A tryptophan, next to a tyrosine in a loop, marks one end of the site on our target, the NinB protein from Burkholderiaceae. From there the site runs across helices to a strand. Nothing here was tested in the laboratory: structures and binding effects alike are computed.

Target sequence: MDKQIFTLTRTNRRFVAETIRDSPDGHMVIVSEPTRTLDQNALLWPLLTEVSRQVVWYGRKLSQNQWKSFFTAALFGMDVVPNMDGTGFVALGERTSTMSKKKFSELIELIFAFGAERNVRFAAPKDQYLARV

The starting minibinder, 82 residues long: MTFEELLEKYKDKMPEREYEQAKRLIEEVKERVKKGEKVPEEYIGDQPMPSDNENYLIGIILFSSKNPEIRKEAFKLLQEKQ

The two are predicted to dock like this:
Amino acid sequence: MDKQIFTLTRTNRRFVAETIRDSPDGHMVIVSEPTRTLDQNALLWPLLTEVSRQVVWYGRKLSQNQWKSFFTAALFGMDVVPNMDGTGFVALGERTSTMSKKKFSELIELIFAFGAERNVRFAAPKDQYLARV
Amino acid sequence: MTFEELLEKYKDKMPEREYEQAKRLIEEVKERVKKGEKVPEEYIGDQPMPSDNENYLIGIILFSSKNPEIRKEAFKLLQEKQ
């Protein structure tokens, strides 16, 4: 199981506490101030939502998380590992919630360039999003 | 241009083991698609990304390269082949 990350709010404290309680012994718990960019997924979510809603990709509409994984793999690469039965491969992408400011700006640039090619309408101009990075 | 041709274009710009792995995985995908077998769902990041499209599967294999130039060209080629 990969790392779980929450931003504590007034409405999720009980859920986070229950998650910690139910975690196996030996797991690590870290509580810290958020990164300098707040929650990077919150800044990306509107962009990924518009791509998810407006783009048909190879006959399908992908979820916001699938688009995030696809864009990050294209931009930063991914590892390829054997699948569980050894007959193929599984691709692993990079998480964006801890991404550097430079990498995050590059991701926003890629999403806007991709969307422009497909006439995606975003809620605000690119520079408004880049200013908040 | 095909994804195989793109891989050959970059053969001298990547480690030999990386090239051989990509070539082997591409061949495996082509064999499964030829047999009409469902390719197991592939994960990109934290989400499964099911696909039975040969070009798509081969294109994302090229994202395993550490060379950003082939990834950029593969991304462009994926958009062109849609």

Every substitution is in the binder and is made on the current lead, initially this starting design.

## Trial 1: Strand and helix

How does Ile44Met/Ser64Leu fare? Ile44, in the binder's strand, touches target Ser69 and Phe70; Ser64, in helix 3, rests against target Val80.

Prediction: The variant is a far poorer predicted binder, with no reliable pose. Methionine's flexibility or leucine's bulk may disturb the fit.

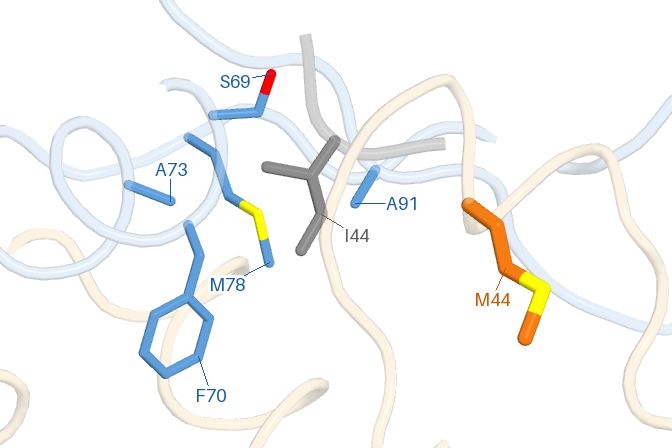
Ile44Met, overlaid on the earlier pose near target Ser69 and Phe70, with the old side chain gray, the new one orange and target residues blue. Here and below, any dashes link polar atoms that lie close in one sampled model; the text goes by what most predictions agree on, which may be fewer bonds.

## Trial 2: Two light contacts

What follows from Met49Glu/Lys81Phe? Loop residue Met49 grazes target Gln66 and Phe70, and Lys81, in helix 4, grazes target Tyr58.

Prediction: It is predicted to bind far more weakly, and its placement is uncertain. A charge beside the target's Phe70 ring may be unwelcome.

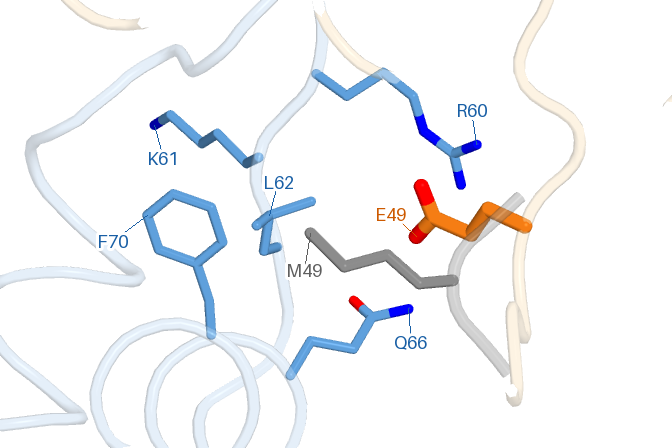
Met49Glu, overlaid on the earlier pose near target Gln66 and Phe70.

## Trial 3: Helices 2 and 3

What about Leu25Ile/Ser64Tyr? Leu25, in helix 2, lies against target Phe89, and Ser64 against target Val80.

Prediction: The result is a much poorer predicted binder without a dependable pose. Position 64 may lack room for a ring, though isoleucine could also strain helix 2.

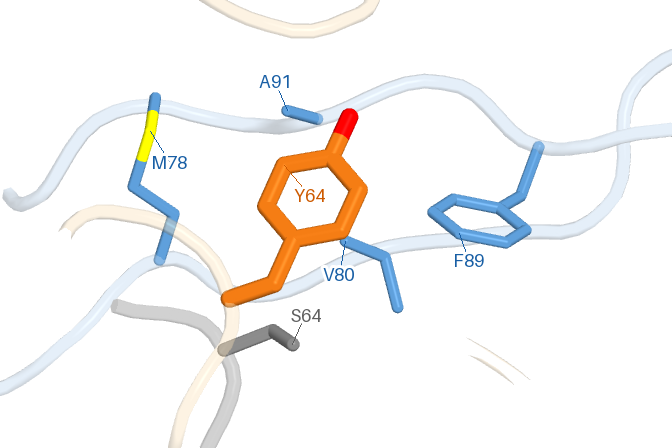
Ser64Tyr with target Met78, Val80 and Phe89.

## Trial 4: Two hydrophobic residues

What does Leu25Met/Phe63Pro do? Leu25 touches target Phe89. Phe63, in helix 3, covers target Phe70, Ala73, Ala74 and Met78, and shares a backbone hydrogen bond with Met78.

Prediction: This pair is predicted to bind far more weakly, and no clear pose emerges. Proline lacks a backbone NH and may distort the helix.

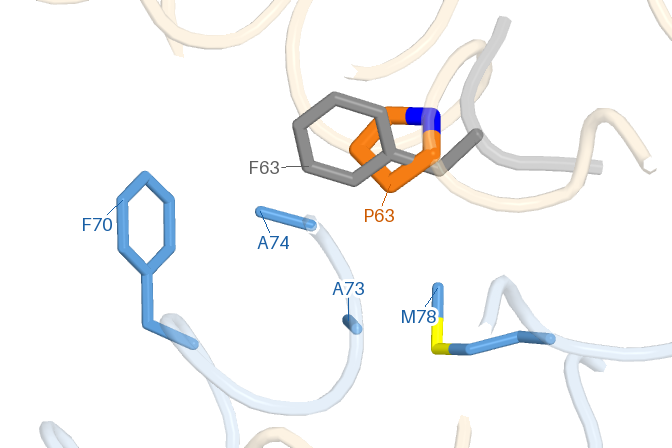
Phe63Pro with target Phe70, Ala73, Ala74 and Met78.

## Trial 5: Two aromatics

How does Tyr56Ser/Phe75Trp compare? Tyr56, in helix 3, meets target Trp57, Tyr58 and Phe70. Phe75, in helix 4, nestles among target Phe70, Phe71, Ala74, Leu110 and Phe114.

Prediction: It is a far poorer predicted binder. Trp75 keeps the same neighbours, but Ser56 offers only a hydrogen bond to target Trp57, and the binder's loop at 47–50 rearranges its contacts. Lost aromatic packing is a plausible cause.

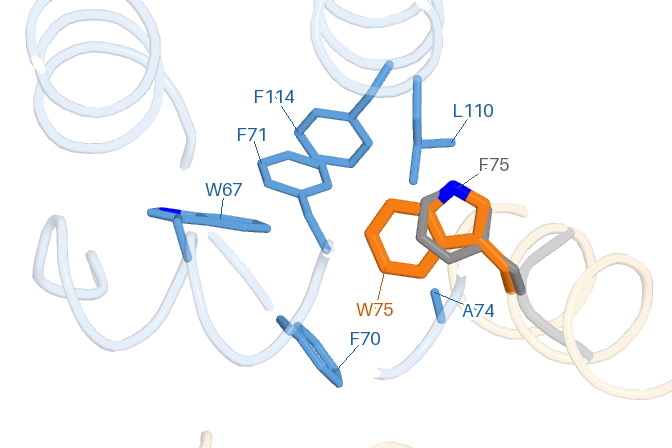
Phe75Trp with target Phe70, Phe71, Leu110 and Phe114.

## Trial 6: Helix 2 and the tail

What comes of Glu28Lys/Gln82Phe? Glu28 brushes target Thr87 and Gly88. Terminal Gln82 lies against target Trp57 and Tyr58, hydrogen bonding to Arg118 and the Val56 backbone.

Prediction: The variant is predicted to bind much more weakly and cannot be placed reliably. Phenylalanine's ring cannot reproduce glutamine's hydrogen bonds, which may contribute.

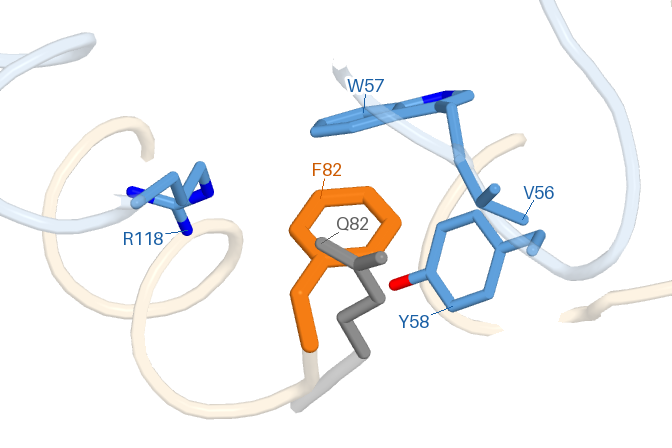
Gln82Phe with target Val56, Trp57, Tyr58 and Arg118.

## Trial 7: Along helix 3

What happens with Tyr56Gln/Phe63Gln? Both original rings touch target Phe70, with Tyr56 also reaching Trp57 and Tyr58, and Phe63 reaching Ala73, Ala74 and Met78.

Prediction: A far poorer predicted binder results, with no settled pose. Two polar amides probably cover this hydrophobic surface badly.

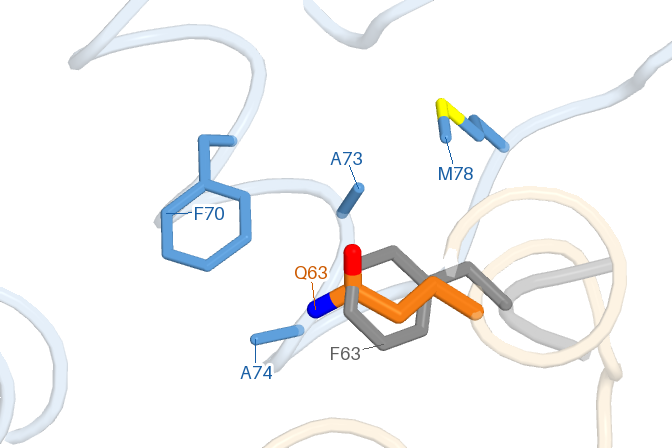
Phe63Gln with target Phe70, Ala73, Ala74 and Met78.

## Trial 8: Two small residues

How does Gly45Leu/Ser64Phe turn out? Gly45, just past the binder's strand, skims target Ala91 and Gly93; Ser64 touches target Val80.

Prediction: It is predicted to bind far more weakly, and its position is unresolved. Leucine, tyrosine and phenylalanine at 64 all accompany losses, suggesting limited space, although none is tested alone.

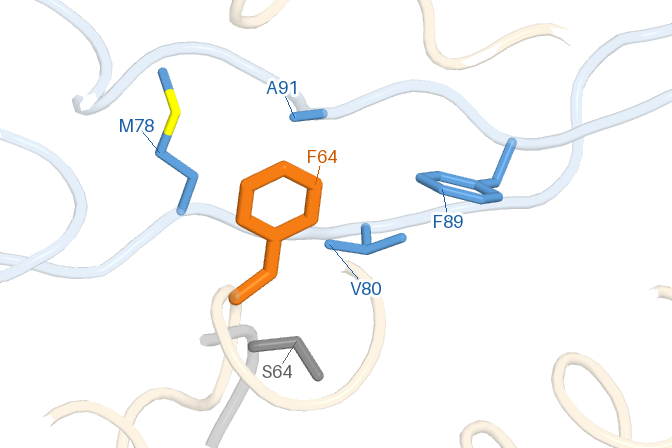
Ser64Phe with target Met78, Val80 and Phe89.

## Trial 9: Loop prolines

What is the effect of Pro40Ala/Pro50Ala? Pro40 has no lasting target contact, while Pro50 leans on target Arg60.

Prediction: This is a much poorer predicted binder, lacking a trustworthy pose. Proline restricts the backbone, so alanine may loosen the loops flanking the binder's strand.

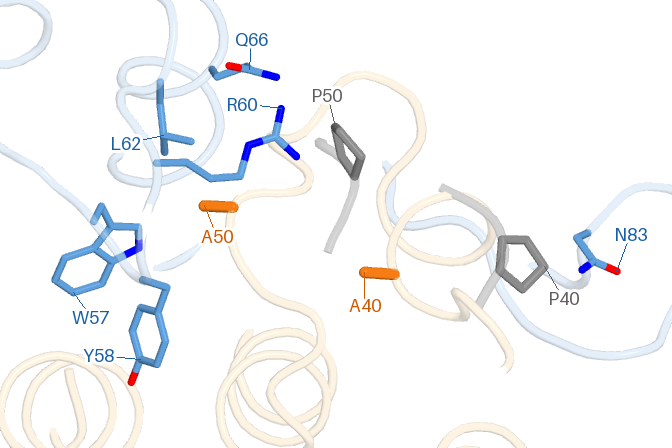
Pro50Ala and Pro40Ala, overlaid on the earlier pose, with target Tyr58, Arg60 and Gln66.

## Trial 10: Two isoleucines

Where does Ile44Leu/Ile61Met lead? Ile44 touches target Ser69 and Phe70, its backbone hydrogen bonding to Ser69. Ile61, in helix 3, meets target Phe89.

Prediction: The variant is predicted to bind far more weakly. The binder shifts, leaving Leu44 just grazing target Arg60 and Met61 without a steady partner. Isoleucine's branching near the backbone may matter, particularly in the strand.

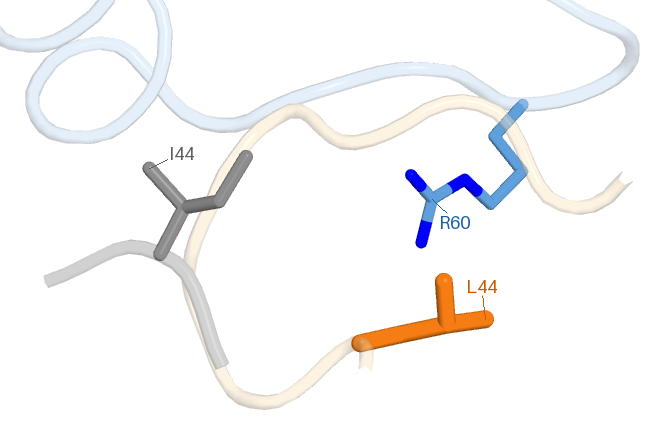
Ile44Leu near target Arg60, with the old binder overlaid on the new pose.

## Trial 11: An acid and a ring

What does Glu42Ala/Phe63Val bring? Glu42, in the binder's strand, lies against target Phe89; Phe63 spans target Phe70, Ala73, Ala74 and Met78.

Prediction: It is a better predicted binder and becomes the current lead. Ala42 still touches target Phe89, and Val63 rests on Ala74. Binder Glu41 gains backbone pairing with target Thr87, Leu25 reaches target Pro82, and Arg32 bonds to the target's Gly86 backbone, though some packing elsewhere is lost. Smaller nonpolar side chains may let the strands settle together; neither substitution can be credited alone.

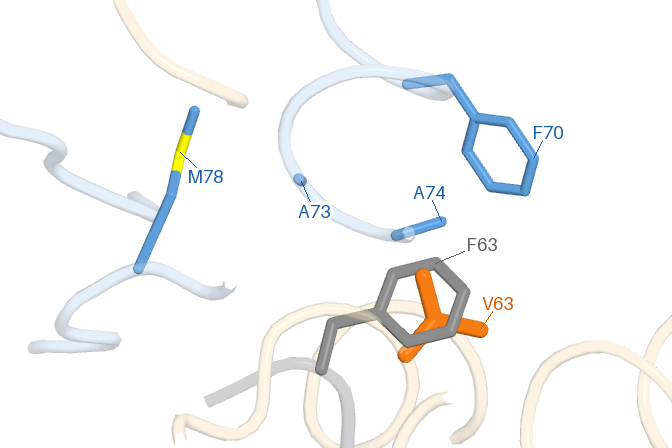
Phe63Val with target Phe70, Ala73, Ala74 and Met78.

## Trial 12: Two acids

How does Glu41Val/Asp52Ile perform? Glu41 pairs through its backbone with target Thr87 and Phe89; loop residue Asp52 has no persistent target contact.

Prediction: It is predicted to bind much more weakly than the current lead. Val41 keeps the pairing and Ile52 reaches target Tyr58, which binder Asn53 leaves. The contacts do not readily explain so large a loss.

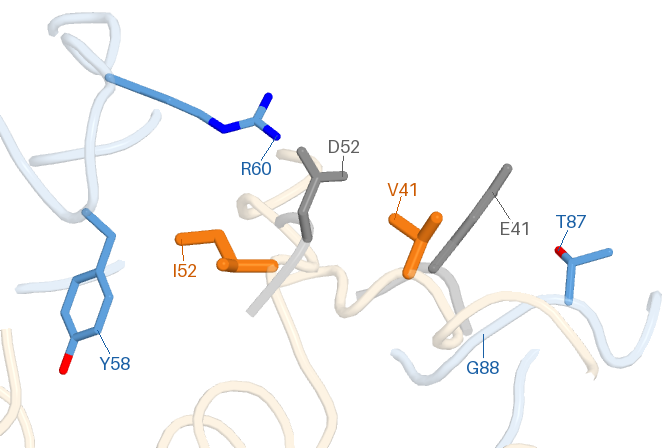
Glu41Val and Asp52Ile with target Tyr58, Arg60, Thr87 and Gly88.

## Trial 13: Positive charges

What about Met49Lys/Gln82Arg? Met49 now rests on target Gln66. Gln82 touches target Trp57 and Tyr58 and hydrogen bonds to the Tyr58 backbone.

Prediction: The pair makes a far poorer predicted binder, with an uncertain pose. Position 49 may disfavor either charge, and Arg82 could be repelled by target Arg118.

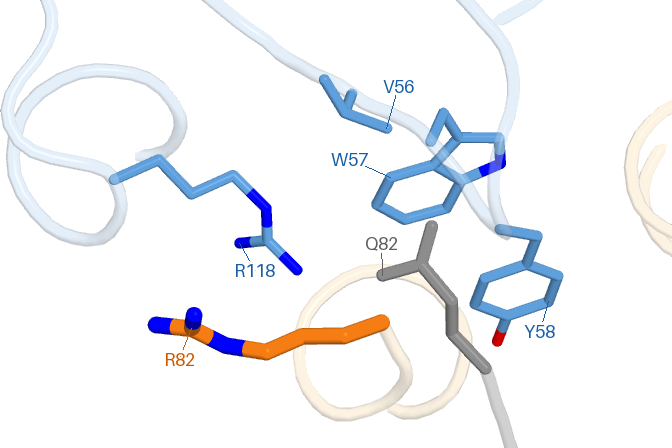
Gln82Arg with target Trp57, Tyr58 and Arg118.

## Trial 14: Moving a proline

What follows from Pro50Gln/Gln82Pro? Pro50 contacts target Arg60, and Gln82 sits against target Trp57 and Tyr58.

Prediction: This variant is predicted to bind far more weakly, with no convincing placement. The loop may need proline's rigidity, and the tail glutamine's neutral amide.

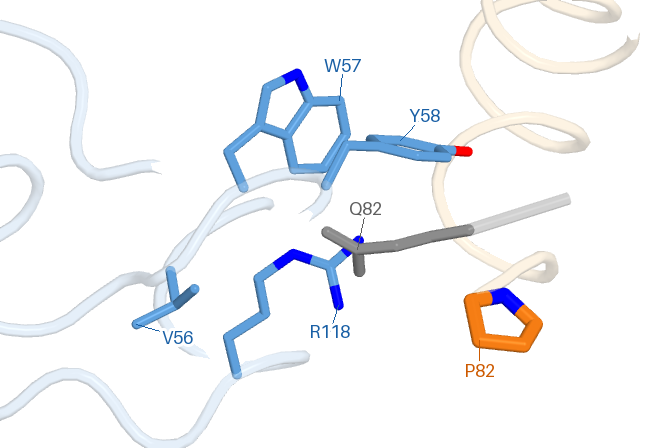
Gln82Pro with target Val56, Trp57 and Tyr58.

## Trial 15: A loop and helix 4

What does Ser65Gly/Arg71Glu do? Ser65 brushes target Gly77 and Met78. Arg71 lies along target residues 74–77, hydrogen bonding to the backbone of Ala74 and Leu75.

Prediction: It is a much poorer predicted binder, and no pose is reliable. Arginine probably caps the carbonyls at the end of this target helix, which glutamate cannot do.

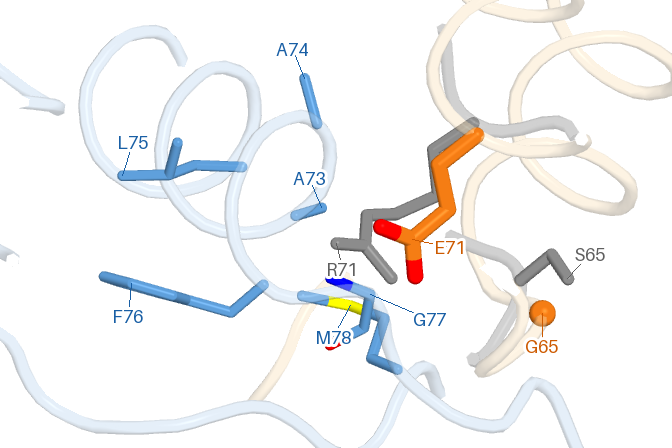
Arg71Glu and Ser65Gly with target Ala74, Leu75, Gly77 and Met78.

## Trial 16: Strand and helix 4

How does Tyr43Val/Pro68Lys compare? Tyr43 pairs through its backbone with target Phe89 and Ala91 and touches Val90. Pro68, in helix 4, makes no steady target contact.

Prediction: The variant is predicted to bind more tightly and becomes the current lead. Val43 keeps those contacts, and Lys68 likewise has no partner. Binder Gln79 regains a hydrogen bond to target Arg118, and Gln82's backbone bonds to target Tyr58. Valine's preference for strands may help, as might a change in helix 4.

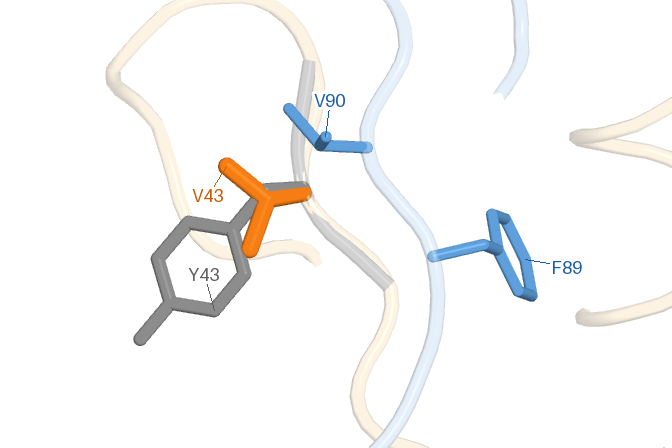
Tyr43Val with target Phe89 and Val90.

## Trial 17: Two glutamines

What comes of Gln47Ile/Gln79Met? Loop residue Gln47 touches target Asn65, Gln66 and Ser69. Gln79, in helix 4, meets target Trp57 and Phe114 and hydrogen bonds to Arg118.

Prediction: It is a far poorer predicted binder. The pose shifts: Ile47 lies on target Ser69 and Phe70, Met79 bonds to Arg118 through its backbone, and binder Leu25 leaves target Val80 and Pro82. Nonpolar replacements probably suit these partly polar surroundings less well.

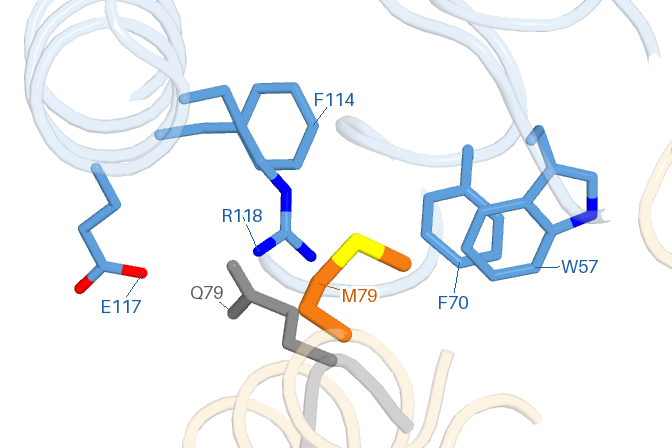
Gln79Met with target Trp57, Phe114 and Arg118.

## What the predictions favor

The best design comes from trial 16 and carries Glu42Ala/Tyr43Val/Phe63Val/Pro68Lys. It is a far better predicted binder than the start, with a confidently modelled interface.

Final sequence: MTFEELLEKYKDKMPEREYEQAKRLIEEVKERVKKGEKVPEAVIGDQPMPSDNENYLIGIILVSSKNKEIRKEAFKLLQEKQ

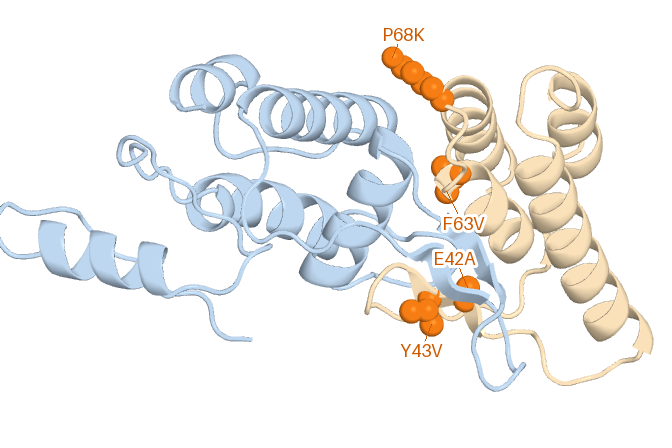
The final complex, with the target pale blue, the binder pale orange and side chains that differ from the start as orange spheres.

The predictions favor a binder strand at 41–45 that pairs with target Thr87, Phe89 and Ala91, carrying compact Ala42 and Val43 and branched Ile44. Binder Leu25, Ile60 and Ile61 supply aliphatic cover for target Phe89.

On the target's helices, the favored design places aromatic Phe75 among Phe70, Phe71, Leu110 and Phe114, and small, nonpolar Val63 against Ala74. Binder Arg71 donates hydrogen bonds to the backbone nearby. Target Trp57 and Tyr58 take binder Tyr56, Leu78 and Gln82, while Gln79 offers an amide to target Arg118.

Since substitutions come in pairs, each warning is an inference. The predictions argue against bulk at binder position 64, charge at 49, proline or glutamine at 63, an acid at 71, and replacing Pro50, the Tyr56 ring or the glutamines at 47, 79 and 82.